The target was the MIP18 family-like domain-containing protein from Rhizobium.

Target sequence: MTTPQPITDSVVLLALRTIHDPEIGTDIVELGLIYQVEIQPDAAVRIVMTTTTRACPASAFIADAVRERLGTIPGIGRITVDLVYEPPWSPDMIGRLVA

Starting minibinder sequence: SRRLERELRRLAREFAREMKSERAEIFRRIVEPLLAKGRFRLLERIGRKFFRRMERNSGRNFRYYRREFLRIVRRLLR

A model of the two together, with the target as the first chain:
Amino acid sequence: MTTPQPITDSVVLLALRTIHDPEIGTDIVELGLIYQVEIQPDAAVRIVMTTTTRACPASAFIADAVRERLGTIPGIGRITVDLVYEPPWSPDMIGRLVA
Amino acid sequence: SRRLERELRRLAREFAREMKSERAEIFRRIVEPLLAKGRFRLLERIGRKFFRRMERNSGRNFRYYRREFLRIVRRLLR
Repeated sequence: MTTPQPITDSVVLLALRTIHDPEIGTDIVELGLIYQVEIQPDAAVRIVMTTTTRACPASAFIADAVRERLGTIPGIGRITVDLVYEPPWSPDMIGRLVA
Repeated sequence: SRRLERELRRLAREFAREMKSERAEIFRRIVEPLLAKGRFRLLERIGRKFFRRMERNSGRNFRYYRREFLRIVRRLLR
């Protein structure tokens, strides 16, 4: 028996679009901060993401906001958020599709 | 037009110089590739949110920069 709403890339990304970068104001998906979304058959989700600078004082809060927001998705499993800085974010990443 | 693009680059530089903040410098760096790629609709959306965030966070009014930025981008969209 499955849930009526499977956990998909689209569901996860839609949720992430509600989180706005505190520096720039644009949502973290559009700004290109989400490098990867991994979803397992058991609905465990891993997010690989970055911030606009290494010294961003809100980086821990953004990662916490991601965990909190995804945690509200019905049926979601374990949530892992990996905050990385390689490759470093650049403005060329804005508007790119998430792999 | 190339004139409007030059005006927008100049506006973003002047704003970053006036603010002397990393946040404003990051925004200036965003303007260039979006202009070069002709992503004007995206540039309008980002600029609108950026200036509103700047005003909210600082309590300062940036009406001149916000209005001029959006005026120029909207003309590029035509």

All structures and outcomes were computed rather than measured, with each effect derived by comparing predicted interfaces.

In trial 1, introducing E22D and R53V into the binder improved its predicted affinity. In helix 2, D22 lost a marginal contact with target T53. In helix 3, R53 had packed against target P22 and G25, whereas valine only grazed that loop. Binder I30 gained a contact with target P91, which may have helped, but neither mutation was isolated. The double mutant became the reference.

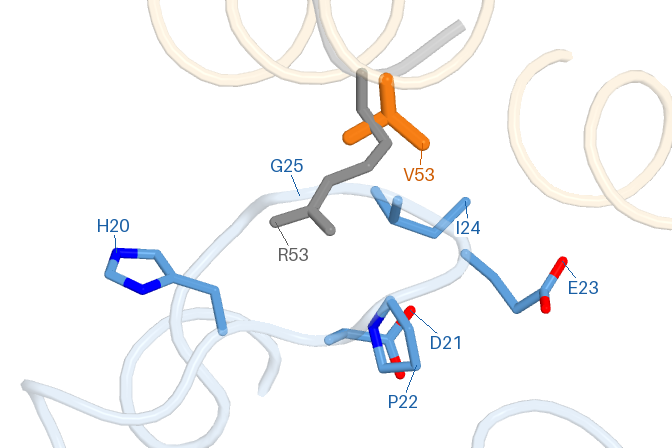
R53V beside target residues H20 to G25, with the old side chain in gray, the new one in orange and the target in blue. Only one of the repeated predictions is pictured each time, with dashes for its possible hydrogen bonds; the text follows the consensus of the predictions, so the two can differ.

In trial 2, the reference edited by R39Y and I46V was predicted to bind far less strongly. Loop residue R39 had lightly touched target I94 and G95, while I46 in helix 3 had rested against target T26 and I94. The variant could not be placed reliably. The shorter valine may have underfilled its site, although R39Y could also have contributed.

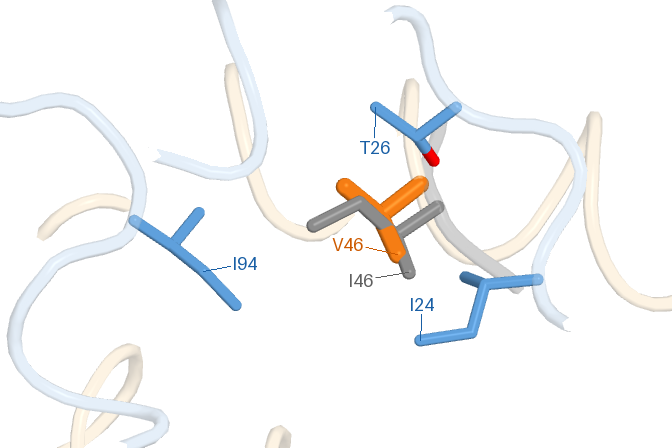
I46V with target I24, T26 and I94.

Trial 3, combining I46N and F50V in helix 3, was predicted to yield a much worse binder, with no dependable binding mode. F50 had both packed against target I24 and formed a backbone hydrogen bond with it. Shrinking this residue while making position 46 polar probably removed too much hydrophobic surface.

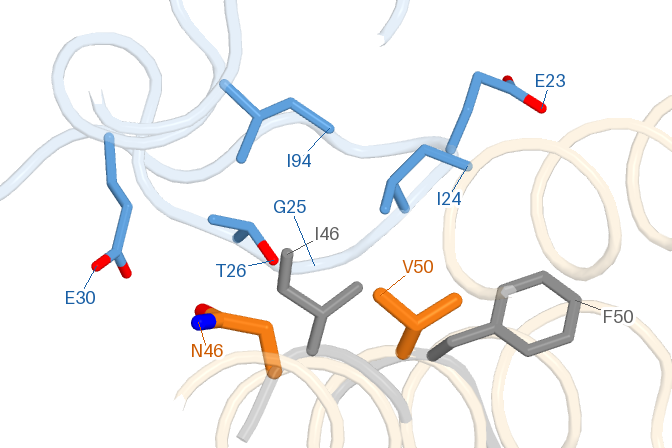
I46N and F50V, superimposed on the reference pose, near target I24, T26 and I94.

In trial 4, R29E in helix 2 compromised the predicted affinity. Arginine had lain against target P91, which glutamate scarcely reached. The shorter, acidic side chain presumably offered the proline ring less aliphatic surface.

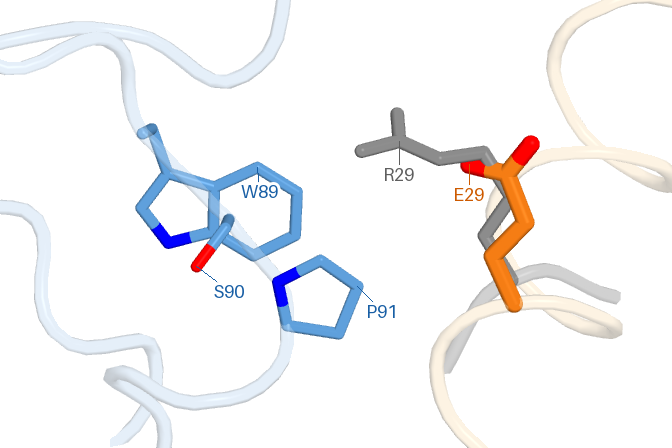
R29E beside target W89, S90 and P91.

With F62V, in trial 5, the binder was expected to bind more strongly. Neither residue at this loop position made a persistent contact with the target, so the contacts did not explain the gain. The mutation was carried forward.

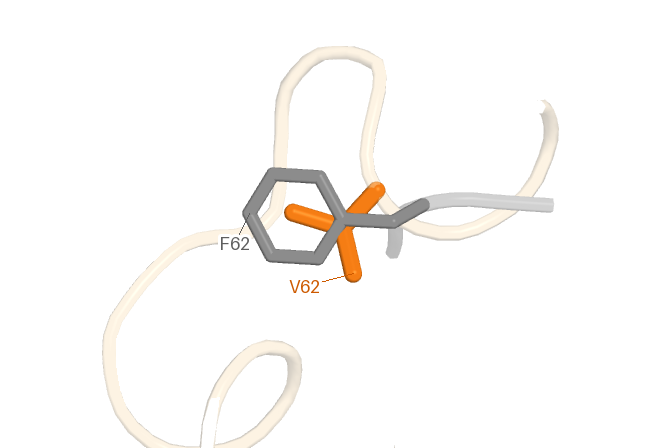
F62V, with no target residue near enough to be drawn.

The prediction for trial 6 classed R45Y as a much worse binder. The helix 3 arginine had formed a salt bridge with target E30, and the variant lacked a well-defined placement. Neutral tyrosine cannot form that ion pair, which suggested that positive charge mattered here.

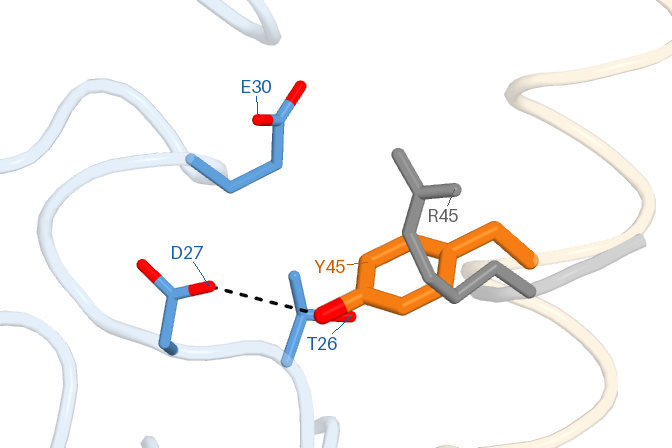
R45Y near target T26, D27 and E30.

In trial 7, I46F severely compromised the computed affinity. Phenylalanine retained the contacts with target T26 and I94 and also reached I24 and L31. However, binder I30 lost its contact with target P91, and binder L42 its contact with target I94. The larger ring appeared to gain its contacts at the expense of neighboring packing.

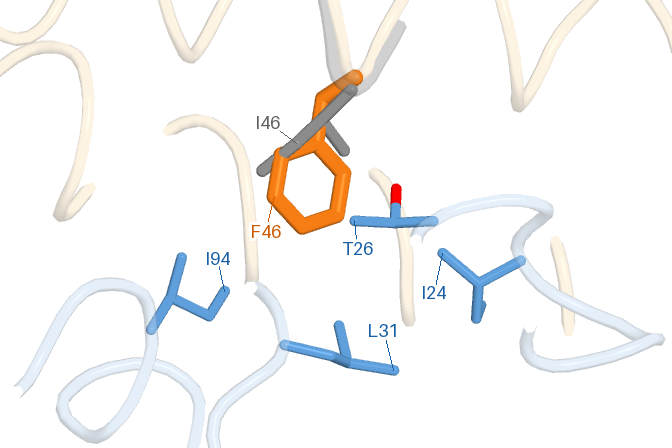
I46F among target I24, T26, L31 and I94.

In trial 8, the binder carrying I30N was predicted to bind far more weakly. From helix 2, isoleucine had contacted target I24, W89, P91 and I94. No reliable complex emerged with asparagine, whose polar amide was probably ill suited to this hydrophobic patch.

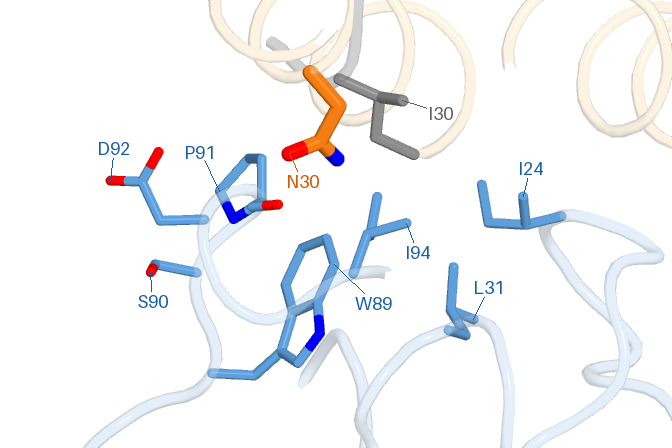
I30N, overlaid on the reference pose, with target I24, W89, P91 and I94.

Trial 9, P33T in helix 2, gave a better binder by prediction. Threonine kept the contact with target P91 and added one with D92, while binder K37 gained a hydrogen bond to the target D92 backbone. Removing a proline may also have let the helix settle more closely against the target. The mutation joined the reference.

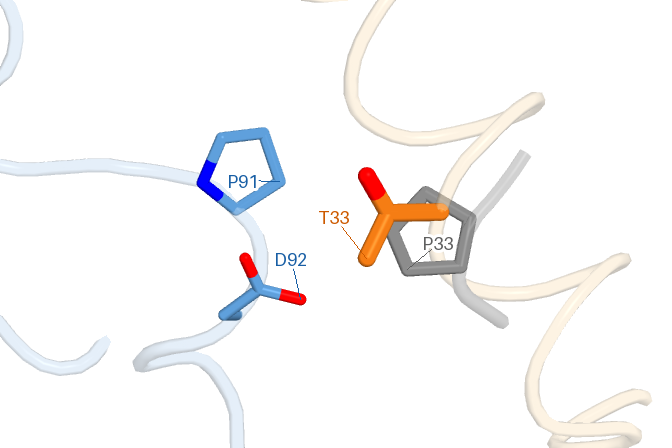
P33T next to target P91 and D92.

Introduced together in trial 10, I26H and F50I greatly reduced the predicted affinity. I26 in helix 2 had contacted target I24, T52, T53 and W89, of which histidine lost T53 and W89. I50 preserved both the packing and the backbone bond with target I24. Elsewhere, binder L42 parted from target E30, although binder R23 and K49 gained contacts. The lost tryptophan packing was a plausible cause, but the mutations were not separated.

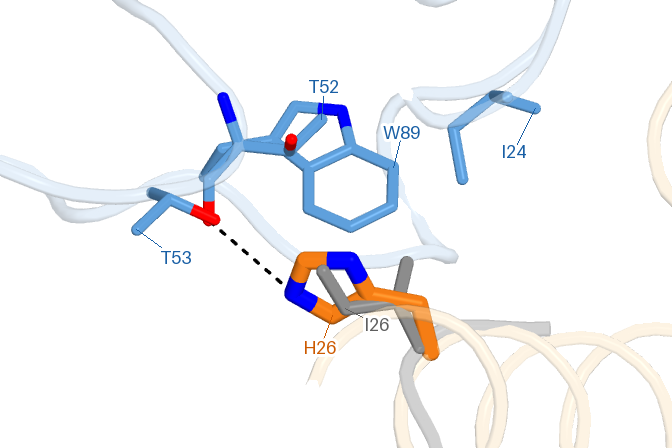
I26H with target I24, T52, T53 and W89.

In trial 11, a binder edited by R29K and I30Y was expected to bind much less strongly. Both original residues had touched target P91, and I30 had also met target W89 and I94. The variant's placement was uncertain. Tyrosine may have been too bulky for this patch, though an effect of lysine could not be excluded.

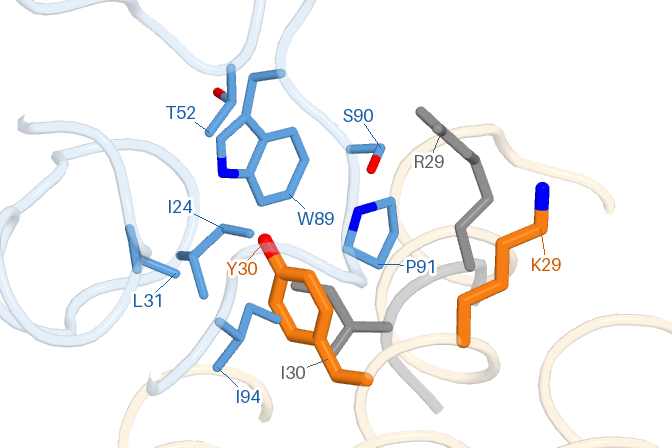
I30Y and R29K near target W89, P91 and I94.

Trial 12, pairing R39A with K49E, was predicted to produce a far worse binder, and no binding mode was established. Alanine removed an arginine at the fringe of the interface, while K49 in helix 3 had lain over target G25. Glutamate there might have been repelled by nearby target D27 and E30, but its effect was not isolated.

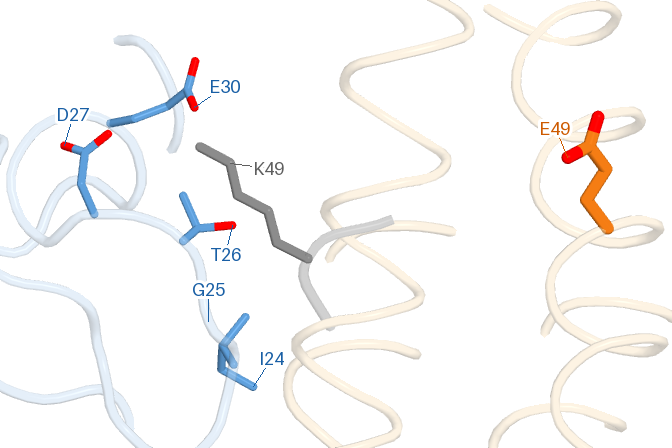
K49E, superimposed on the reference pose, near target G25, D27 and E30.

In trial 13, R29M approximately conserved the predicted affinity and was not retained. Methionine packed against target P91 as arginine had. Taken with R29E, this suggested that a long side chain covering the proline mattered more than a positive charge.

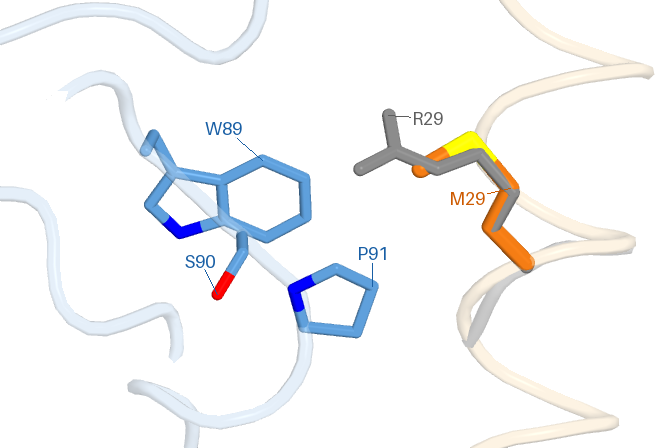
R29M beside target W89, S90 and P91.

With I30F and V53K, in trial 14, predicted binding was far weaker, and the complex could not be modelled with confidence. I30 had sat against target W89, P91 and I94, whereas V53 had only skimmed target P22, E23 and G25. Crowding by phenylalanine seemed the likelier explanation, although lysine may have played a part.

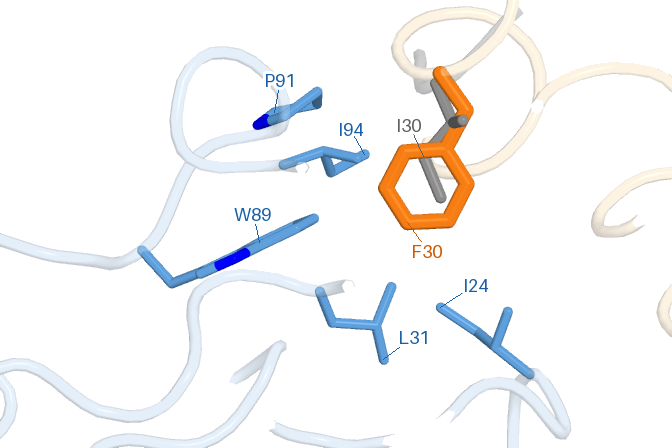
I30F among target I24, L31, W89, P91 and I94.

The prediction for trial 15 marked R23F with L42R as a better binder. In helix 2, R23 had packed only against target E23, and phenylalanine also reached target I24 and T53. In helix 3, R42 replaced leucine's packing on target E30 with a salt bridge while still contacting target I94, a combination suited to arginine's charged tip and aliphatic stem. Binder V53 settled against target E23, I24 and G25, while binder I26 lost contact with target I24. Both mutations entered the reference, their separate contributions unresolved.

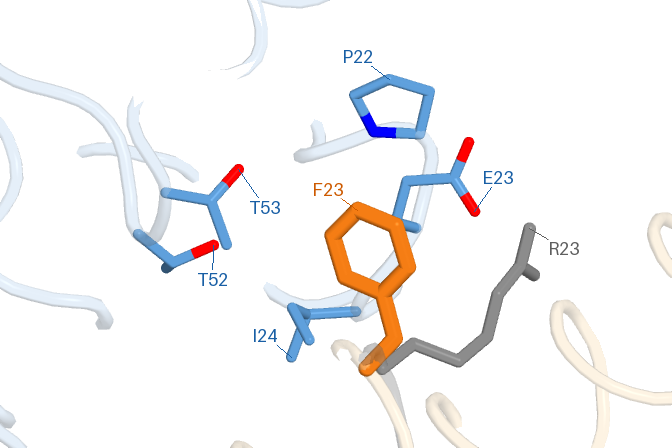
R23F with target E23, I24 and T53.

In trial 16, K49N left the computed affinity essentially unchanged and was not adopted. Asparagine maintained the contact with target G25, implying that neither lysine's length nor its charge was required.

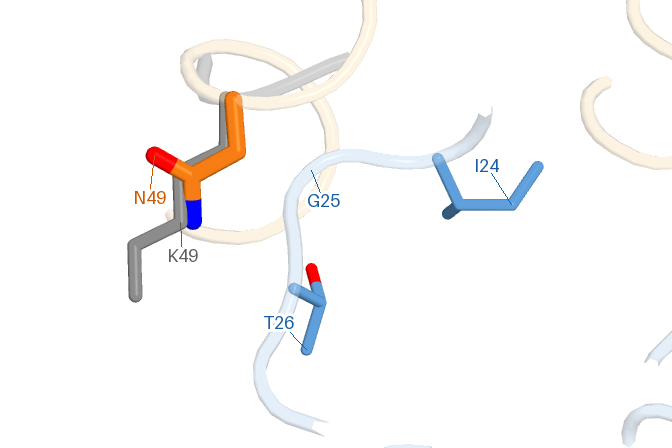
K49N next to target I24, G25 and T26.

In trial 17, the binder bearing I30L was predicted to bind far less strongly. Isoleucine had packed against target W89, P91 and I94, but the leucine variant found no convincing placement. Because the two are alike in size and hydrophobicity, the site appeared to depend on isoleucine's β-branched shape.

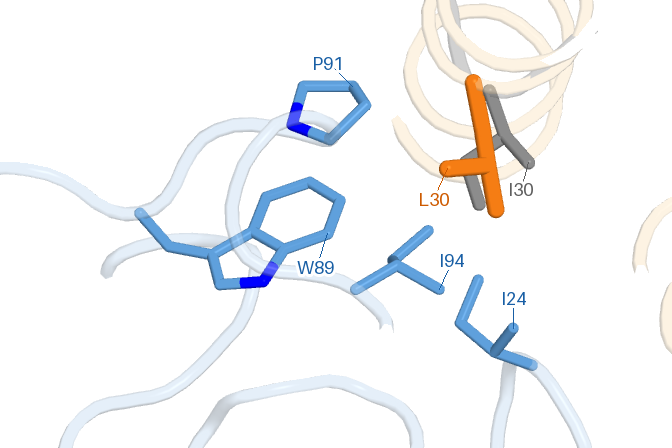
I30L, overlaid on the reference pose, with target I24, W89, P91 and I94.

Trial 18, F23D, was predicted to be a roughly neutral change and was not kept. Aspartate packed only against target E23, bringing like charges together. Binder V53 lost its packing on target I24 and G25, and binder N57 its hydrogen bond to target E23, while binder I26 regained contact with target I24. The contacts did not readily explain this tolerance, which hinted that the gain in trial 15 had not depended on the aromatic ring.

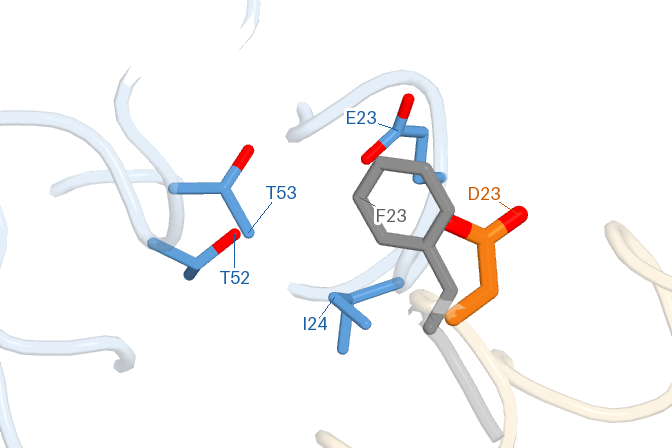
F23D near target E23, I24, T52 and T53.

In trial 19, introducing R42Y and N57H into helix 3 compromised the predicted affinity. Tyrosine packed against target E30, I94 and G95 but gave up the salt bridge. N57 had hydrogen-bonded to target E23 and the P22 backbone, both of which histidine merely brushed. Binder L34 gained a contact with target I94, and binder V53 lost those with target I24 and G25. The added packing apparently failed to offset these losses, and either mutation could have been responsible.

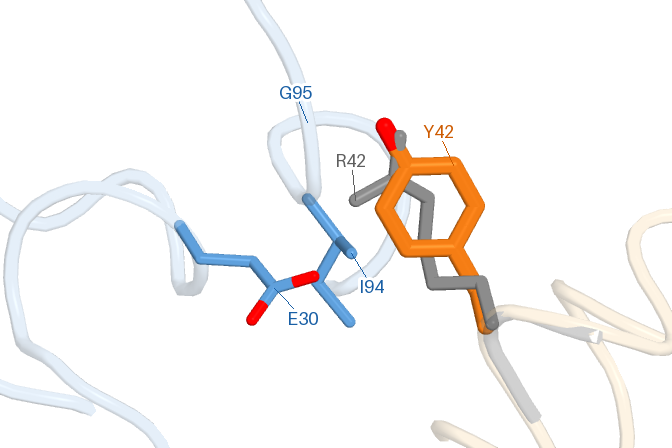
R42Y with target E30, I94 and G95.

The best design was that of trial 15, which carried E22D, R23F, P33T, L42R, R53V and F62V. It was predicted to bind far better than the starting design, and its interface was modelled with confidence.

Final sequence: SRRLERELRRLAREFAREMKSDFAEIFRRIVETLLAKGRFRRLERIGRKFFRVMERNSGRNVRYYRREFLRIVRRLLR

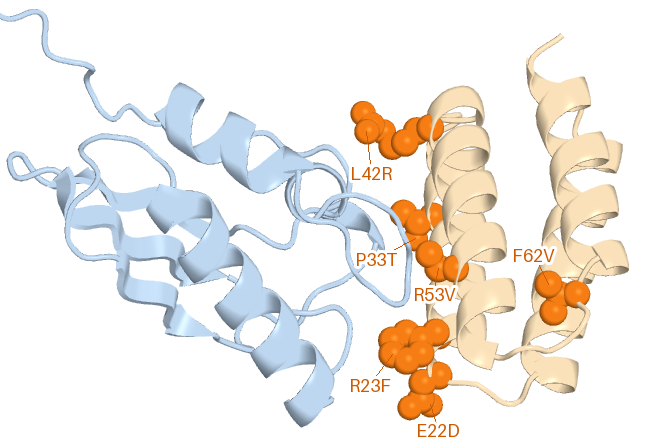
The final complex, with the target in pale blue, the binder in pale orange and the side chains that differ from the start as orange spheres.

Overall, the predictions favored a closely fitted hydrophobic core on binder helices 2 and 3. Isoleucine was preferred at position 30, against target W89, P91 and I94, and at position 46, against target T26 and I94. Binder I26 on target W89 and binder F50 on target I24 completed this core, although both were mutated only in pairs.

Around the core, the predictions favored arginine at position 45, and probably at 42, opposite target E30, along with T33 and K37 beside target D92. Less directly, they supported N57 as a hydrogen-bonding partner for target P22 and E23. Binder position 29 suited a long side chain over target P91, whereas position 23 accepted phenylalanine or aspartate, and position 49 lysine or asparagine.

The predictions disfavored polar or differently shaped residues at position 30, aromatic bulk at 46, loss of the charge at 45 and glutamate at 29. Paired mutations also cautioned against smaller residues at position 46, histidine at 26 and glutamate at 49.